The target is precorrin-2 C(20)-methyltransferase from Clostridia: MRKGKLYGVGVGPGDKELLTLKALRVLKEADIIASPVTKGGGKAAYDIVSEYIKDKKVIEFVMPMSKDHSELRKNYEETANMIAGYLDKGADIAFITLGDVTVYSTYMKVNEIVKDMGFETELIPGITSFCAAAARLNTALCERNEPLVIMPASYELSADLMLLPGTKVFMKAGREADRLCDILRDCGCDAKVYMAERCGMEGERFAYNLEEINMPVGYFTLFIVKQHMAEE

The starting nanobody, numbered sequentially along its chain: EVQLVESGGGLVQPGGSLRLSCTTSTSIFNPDIMGWYRQAPGKQRELVASIIISGRIHYADSMKGRFTISRDNARNTVFLEMNNLTTEDTAVYYCNAFVIPSFGRSENYWGQGTQVTVSS

In silico complex, binder last:
């Protein structure tokens, strides 16, 4: 008997035109769509694809914002078990994820558990938020031989990190944005700072320097900080 | 509170046909997957066929070409048409429904079964 297959599908960061042809095909062919929701009811990934999946069964999974590793593990295991129930009965599931499925996606924890259970899985890439943001800001994300470092805004910041040449991308800034801005003002570096909030979504905002940033900012906020190497 | 009610079983000669049906006892039950399983004496319960709310169908390999499953999603009714029956098809046939409840636990619902006997 054929078991179902689990697809992790990146749907892009907000702009519906950044949905890939492969993602659209997988969404159309799947038996059931799994959609993450926050405790506050947010459904960003669903909103991007809703017009293409109107005739599909959608099952919702609450994805916690907790820092408690025990609570998170229990949630991932419960989610994986529910998904496995459908797969065991031959249903294909597409689990949608905002942006790209491999970049800081909690879905990957569920994916590994389902794979370890012996089910077939496949990942469908999506356009990342920082690539979309750089394009909207009309600036190169990274240049020459300079490194690109991508990190969550909650990552522990040091003076050495802020002085590293190249591009630093700080994702999911939200409540860390004030602290990040303070560090950038105080660092004594000559960095070019950009901000994108809700890029491609309703209510999007952009800033081309620290002075343009109006607090507060939401969870879907990223910073692009470009520090060029000294010419000497 | 949810009951699955099978009908259509009975005695039939080899080469004959039967049509099984299964309905829910309540109108609010909306399962994601419905199907038929069977259990012969001394054997384990085995899948015969299943149908997903999407319309996708699965058959056990031994039933291919002889059995047809169909579903009326509006009435949550599933049917099994069985043709060219042999004595090896003698078993109790069970209706199954599968759904994930709102609290994230999966549930299988089973009917009480209907006897199919294929005998000369």
């Amino acid at each position: 008997m054929r078991k179902g297959k689990l697809y992790g599908v990146g749907v892009g960061p907000g702009d519906k035109e950044l949905l890939t042809l492969k993602a659209l095909r997988v969404l159309k062919e799947a038996d059931i769509i799994a959609s993450p929701v926050t405790k506050g009811g947010g459904k960003a990934a669903y909103d991007i694809v809703s017009e293409y999946i109107k005739d599909k069964k959608v099952i919702e999974f609450v994805m916690p914002m907790s820092k408690d590793h025990s609570e998170l593990r229990k949630n991932y295991e419960e989610t994986a078990n529910m998904i496995a129930g459908y797969l065991d009965k031959g249903a294909d599931i597409a689990f949608i994820t905002l942006g790209d499925v491999t970049v800081y996606s909690t879905y990957m924890k569920v994916n590994e558990i389902v794979k370890d259970m012996g089910f077939e899985t496949e990942l469908i890439p999506g356009i990342t938020s920082f690539c979309a943001a750089a394009a909207r800001l009309n600036t190169a994300l990274c240049e020459r031989n300079e490194p690109l470092v991508i990190m969550p805004a909650s990552y522990e910041l040091s003076a050495d990190l802020m002085l590293l040449p190249g591009t630093k991308v700080f994702m999911k800034a939200g409540r860390e944005a004030d602290r990040l801005c303070d560090i950038l003002r105080d660092c004594g570096c000559d960095a070019k700072v950009y901000m994108a909030e809700r890029c491609g979504m309703e209510g999007e905002r952009f800033a081309y320097n620290l002075e343009e940033i109006n607090m507060p900012v939401g969870y879907f906020t990223l910073f692009i900080v470009k520090q060029h190497m000294a010419e000497e | 509170e949810v009951q699955l009610v099978e009908s259509g079983g009975g005695l039939v000669q080899p080469g004959g046909s039967l049509r099984l049906s299964c309905t829910t006892s309540t109108s609010i039950f909306n399962p994601d997957i419905m199907g038929w399983y069977r259990q012969a004496p001394g054997k384990q319960r085995e899948l015969v066929a299943s149908i997903i709310i999407s319309g996708r169908i699965h058959y056990a390999d031994s039933m291919k070409g002889r059995f047809t499953i169909s579903r009326d999603n509006a009435r949550n009714t599933v049917f099994l048409e069985m043709n060219n029956l042999t004595t090896e098809d003698t078993a109790v046939y069970y209706c199954n429904a599968f759904v994930i409840p709102s609290f994230g636990r999966s549930e299988n619902y089973w009917g009480q079964g209907t006897q199919v006997t294929v005998s000369s």

All structures here are modeled, and the effects on binding are computed estimates that no experiment has tested.

What do D32I and I52V do to the starting nanobody? Its Asp32, in CDR1, forms a salt bridge with target Lys57 and a hydrogen bond with Tyr86. Its Ile52, in CDR2, rests against target Asp31 and Ala91.

Prediction: The pair is predicted to impair binding severely, and the starting design remains the current lead. No reliable binding geometry emerges, plausibly because isoleucine cannot supply either polar bond and valine offers less packing surface.

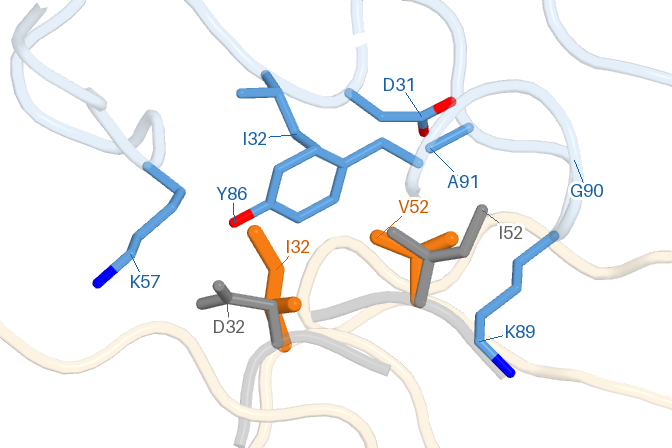
D32I and I52V near target Asp31, Lys57, Tyr86 and Ala91, with old side chains gray, new ones orange and target residues blue. In every panel, a dashed line is a polar contact in that particular model; the description keeps to bonds found in a majority of the models.

How does a mutant with I52L and I57T fare? Within CDR2, Ile52 contacts target Asp31 and Ala91, while Ile57 has no consistent partner on the target.

Prediction: A large loss of binding is predicted, so neither substitution is kept. The pose is uncertain. Leucine's different branching may fit poorly, but this pair cannot separate the two effects.

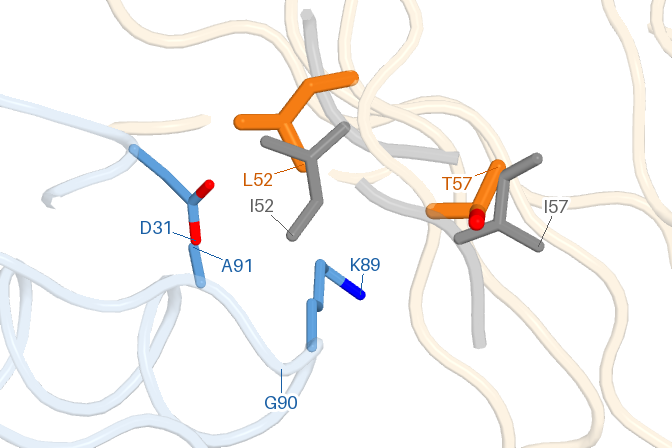
I52L and I57T with target Asp31, Lys89, Gly90 and Ala91.

What follows from D32Y with S50K? Binder Asp32 bonds to target Lys57 and Tyr86, and Ser50 in CDR2 just grazes target Lys89.

Prediction: This mutant is predicted to diminish binding sharply and is dropped. It has no dependable placement. Tyrosine removes the charge that pairs with target Lys57, and the new lysine may repel target Lys89.

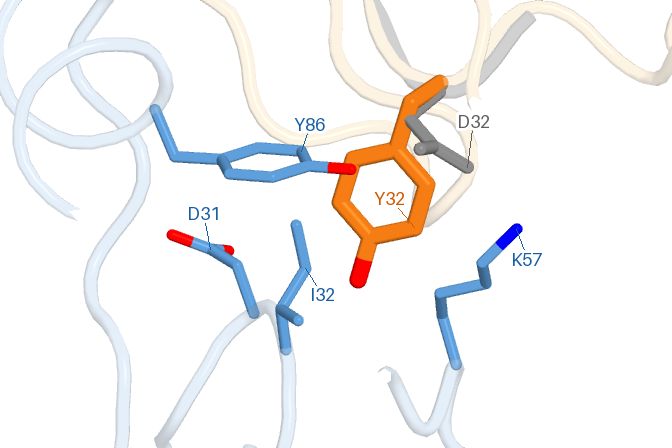
D32Y laid onto the earlier pose, near target Lys57 and Tyr86.

What about D32M with S54R? Binder Asp32 pairs with target Lys57, while Ser54 in CDR2 hydrogen-bonds to target Asp31.

Prediction: Binding is predicted to be greatly impaired, and the current lead stands. The complex is poorly defined. Arginine could in principle pair with an aspartate, but its bulk, or methionine's lack of charge, may outweigh that.

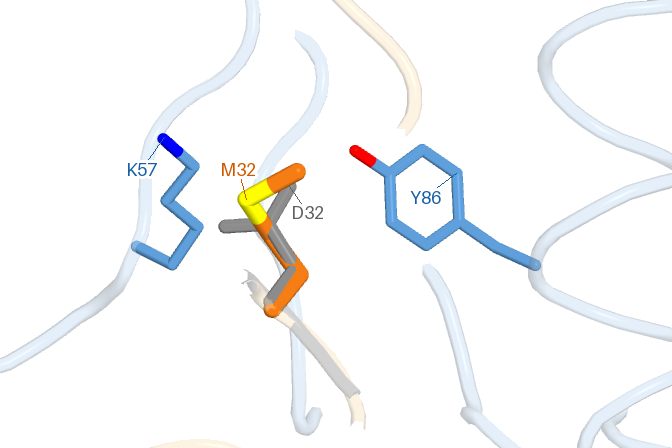
D32M beside target Lys57 and Tyr86.

How do R56Y and R105I affect binding? Arg56 in CDR2 forms salt bridges with target Asp31 and Asp92, hydrogen-bonds to the Glu29 backbone and sits near the like-charged Arg2. Binder Arg105, in CDR3, only brushes target Met82.

Prediction: They are predicted to diminish binding greatly and are discarded. No trustworthy pose is found, but losing the positive charge between two target aspartates is a likely cause.

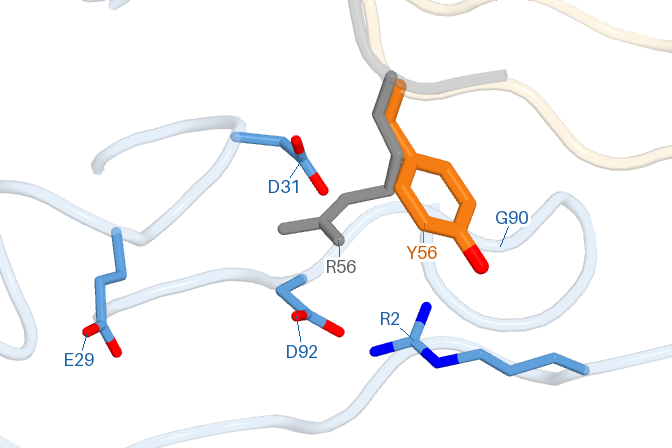
R56Y laid onto the earlier pose, among target Arg2, Glu29, Asp31 and Asp92.

What happens with two aromatic substitutions, D32F and S50W? Binder Asp32 engages target Lys57 and Tyr86, and binder Ser50 lies at the edge of target Lys89.

Prediction: Severely impaired binding is predicted, leaving the current lead in place. The binder's position is unresolved. Phenylalanine cannot reproduce aspartate's polar bonds, and tryptophan may crowd target Lys89.

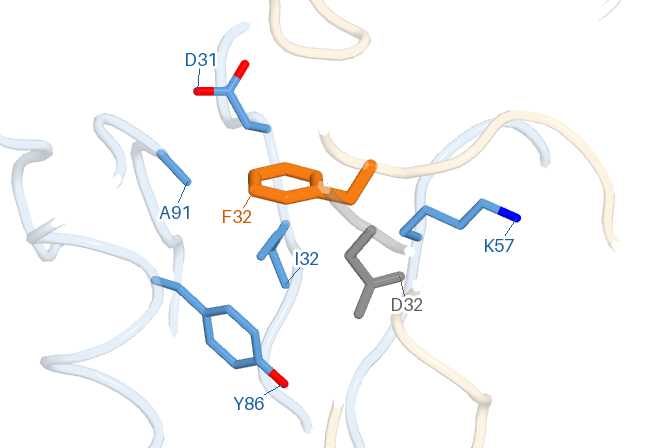
D32F near target Asp31, Lys57 and Tyr86.

What is the effect of I53Q and S54H in CDR2? Binder Ile53 leans on target Lys57, and binder Ser54 donates a hydrogen bond to target Asp31.

Prediction: The mutant is predicted to impair binding heavily and is set aside. With no clear pose, one can only infer that glutamine packs less well or that histidine is too large for serine's place.

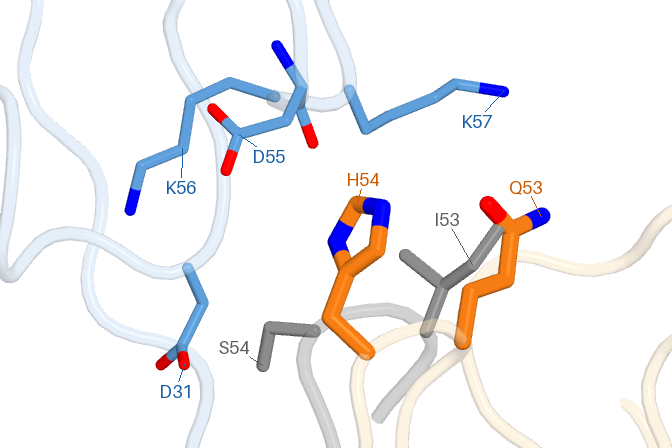
I53Q and S54H laid onto the earlier pose, near target Asp31 and Lys57.

How does I57T with N108D compare with the current lead? Binder Ile57 makes no lasting target contact, and Asn108 in CDR3 hydrogen-bonds to target Lys89.

Prediction: This pair is predicted to improve binding, and both substitutions enter the current lead. Binder Asp108 forms a salt bridge with target Lys89, although binder Tyr37 and Asn96 lose their hydrogen bonds to that lysine. Thr57 still has no regular partner, so the new charge pair is the likelier explanation, though it is not tested alone.

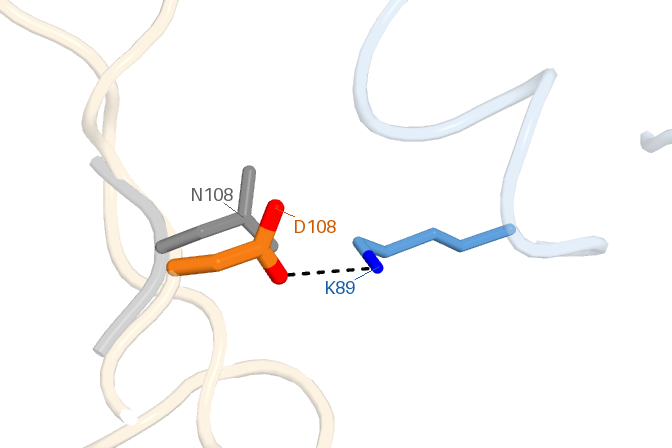
N108D beside target Lys89.

What do H58K, F98E and I100L do together? His58 in CDR2 touches target Met1 and hydrogen-bonds to the Gly90 backbone. In CDR3, Phe98 lies against Gly85, Tyr86 and Lys89 of a target helix, and binder Ile100 meets target Ile59, Met82 and Tyr86.

Prediction: The trio is predicted to diminish binding steeply and is not carried forward. Its docking is uncertain. Putting a charge where an aromatic ring covered the helix is probably costly, though the other substitutions may contribute.

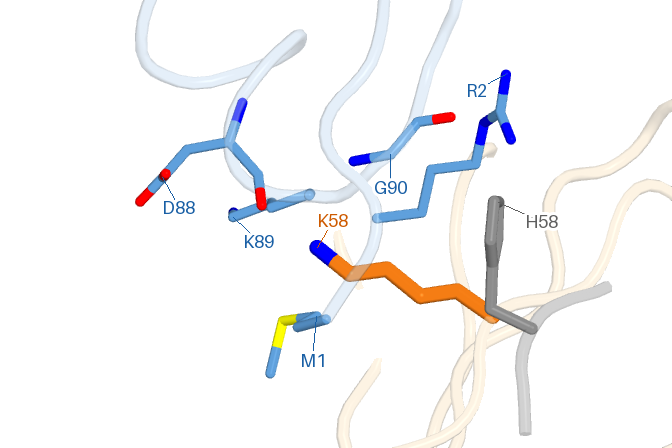
H58K near target Met1, Arg2 and Gly90.

What results from R56G and F98S? Binder Arg56 bridges target Asp31 and Asp92, while binder Phe98 covers target Gly85, Tyr86 and Lys89.

Prediction: Binding is predicted to be far weaker, so the current lead is retained. No convincing complex forms in the model, presumably because such small residues give up both the salt bridges and the helix packing.

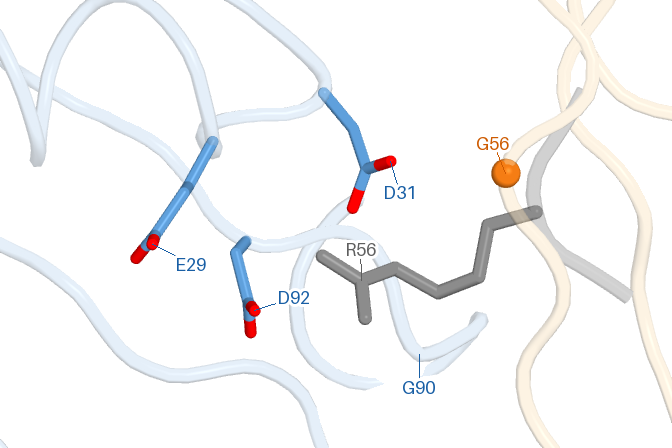
R56G with target Glu29, Asp31, Gly90 and Asp92.

How does the binder respond to D32N and F98M? Its Asp32 bonds to target Lys57 and Tyr86, and its Phe98 rests on target Gly85, Tyr86 and Lys89.

Prediction: These substitutions are predicted to impair binding greatly and are rejected. The pose shifts. Binder Asn32 touches target Lys57 but makes neither polar bond, and binder Met98 reaches target Tyr86 and Lys89 but misses Gly85. The binder's Ile53 and Ser54 lose their contacts, and new hydrogen bonds from its Tyr37, Ser50 and Arg56 apparently do not compensate. Similar size or hydrophobicity seems insufficient at one or both substituted positions.

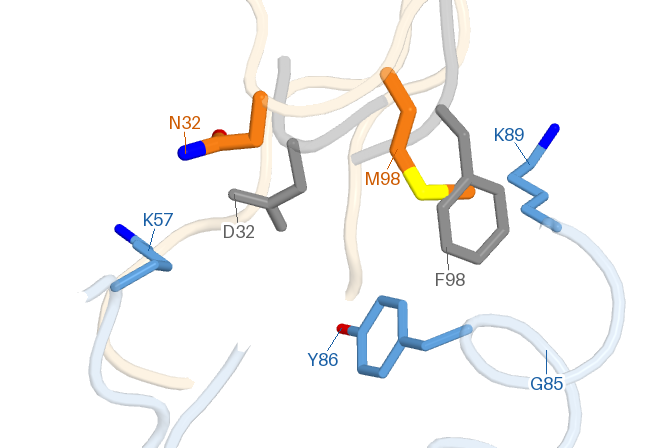
D32N and F98M with target Lys57, Gly85, Tyr86 and Lys89.

What about N96V and F98L in CDR3? Binder Asn96 makes only glancing contact with target Lys89, whereas binder Phe98 spans target Gly85, Tyr86 and Lys89.

Prediction: Sharply diminished binding is predicted, and the current lead is unchanged. The mutant cannot be placed reliably. Leucine may lack the ring's broad face, and valine removes a polar group near target Lys89.

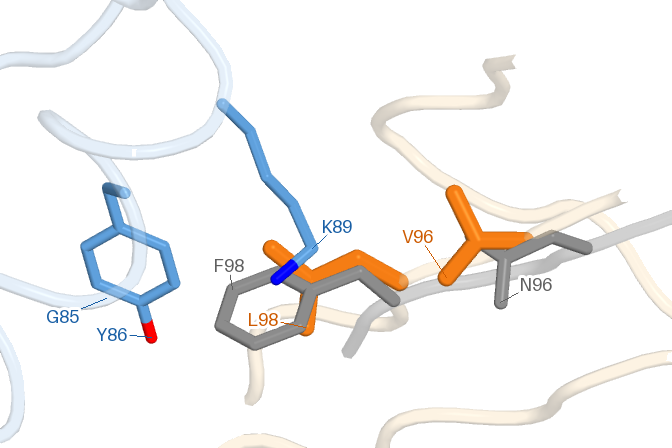
N96V and F98L beside target Gly85, Tyr86 and Lys89.

What comes of R56K with V99N? Binder Arg56 pairs with target Asp31 and Asp92 close to target Arg2, and Val99 in CDR3 has no stable target contact.

Prediction: The mutant is predicted to boost binding and becomes the current lead. Binder Lys56 keeps both salt bridges without the close approach to target Arg2, while binder Asn99 skims target Tyr86. Reduced repulsion is a reasonable explanation, but either substitution could be responsible.

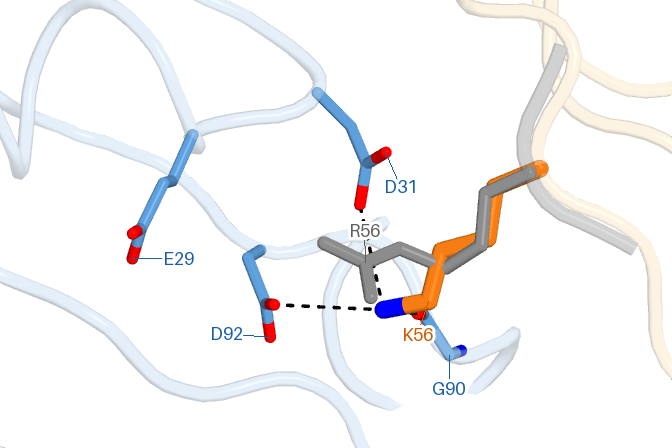
R56K among target Glu29, Asp31, Gly90 and Asp92.

How do N30S, H58R and P101Y fare? Asn30 in CDR1 lightly touches target Lys57, binder His58 sits against target Met1 and Gly90, and Pro101 in CDR3 lacks a persistent contact.

Prediction: Binding is predicted to be essentially unchanged, so the current lead stays. Binder Arg58 adds contact with target Lys89 and a hydrogen bond to the Arg2 backbone, while binder Ser30 and Tyr101 remain peripheral. The contacts do not explain why these additions bring no gain.

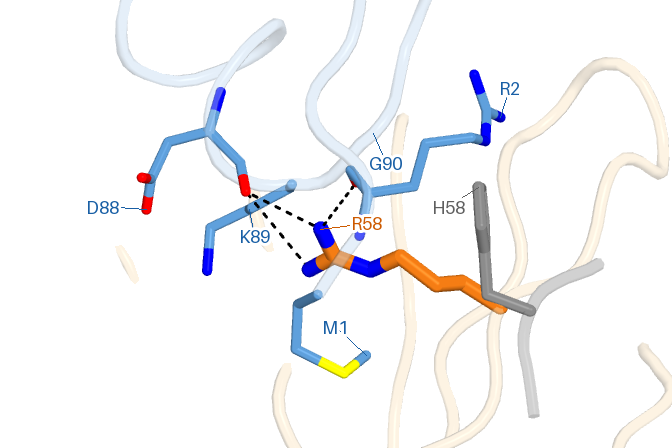
H58R with target Met1, Arg2, Lys89 and Gly90.

What do I33V, H58N and I100T change? Ile33 in CDR1 contacts target Lys89, and binder His58 meets target Met1 and Gly90. In the current lead, Ile100 no longer touches the target consistently.

Prediction: Together they are predicted to improve binding, and all three are kept. Binder Val33 touches target Tyr86 as well as Lys89, and binder Asn58 preserves histidine's contacts. Binder Thr100 nestles against target Met82 and Tyr86, hydrogen-bonding to the tyrosine through both backbone and side chain. Elsewhere, binder Ser50 and Asn96 gain hydrogen bonds to target Lys89, and binder Phe103 reaches target Phe61. A closer fit around Tyr86 may explain the gain, though no substitution is isolated.

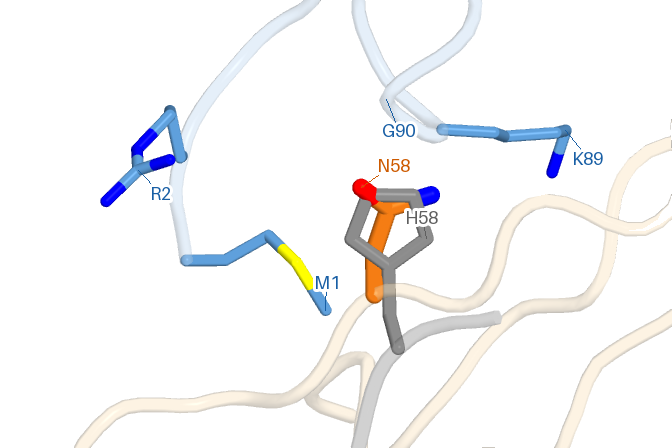
H58N near target Met1, Arg2, Lys89 and Gly90.

The best design overall carries I33V, R56K, I57T, H58N, V99N, I100T and N108D, which together are predicted to boost binding greatly over the start: EVQLVESGGGLVQPGGSLRLSCTTSTSIFNPDVMGWYRQAPGKQRELVASIIISGKTNYADSMKGRFTISRDNARNTVFLEMNNLTTEDTAVYYCNAFNTPSFGRSEDYWGQGTQVTVSS

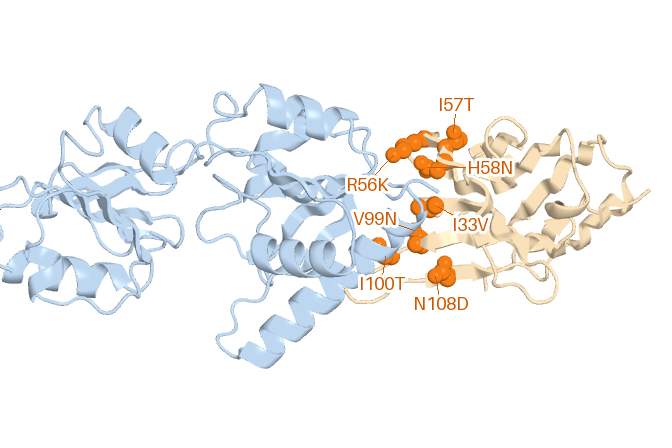
The whole final complex, with the target pale blue, the binder pale orange and side chains that differ from the start as orange spheres.

The predictions favor a binder that matches this target's charges: aspartate at binder position 32 for target Lys57 and Tyr86, aspartate at 108 for target Lys89, and a positive residue at 56, here lysine, for target Asp31 and Asp92. Along the target helix bearing Tyr86 and Lys89, they favor binder Phe98 flanked by the smaller Val33 and Thr100, with Tyr37, Ser50 and Asn96 supplying hydrogen bonds. Binder Phe103 extends the packing toward target Phe61 and Met82, while binder Ile52, Ile53 and Ser54 fit around target Asp31 and Lys57. Binder position 58 appears more permissive, accommodating histidine, arginine or asparagine.

The predictions disfavor removing the charge at binder position 32 or 56, replacing the ring at 98, reshaping Ile52, or adding bulk at 50 or 54. Because every mutant combines substitutions, these preferences for individual positions remain inferences.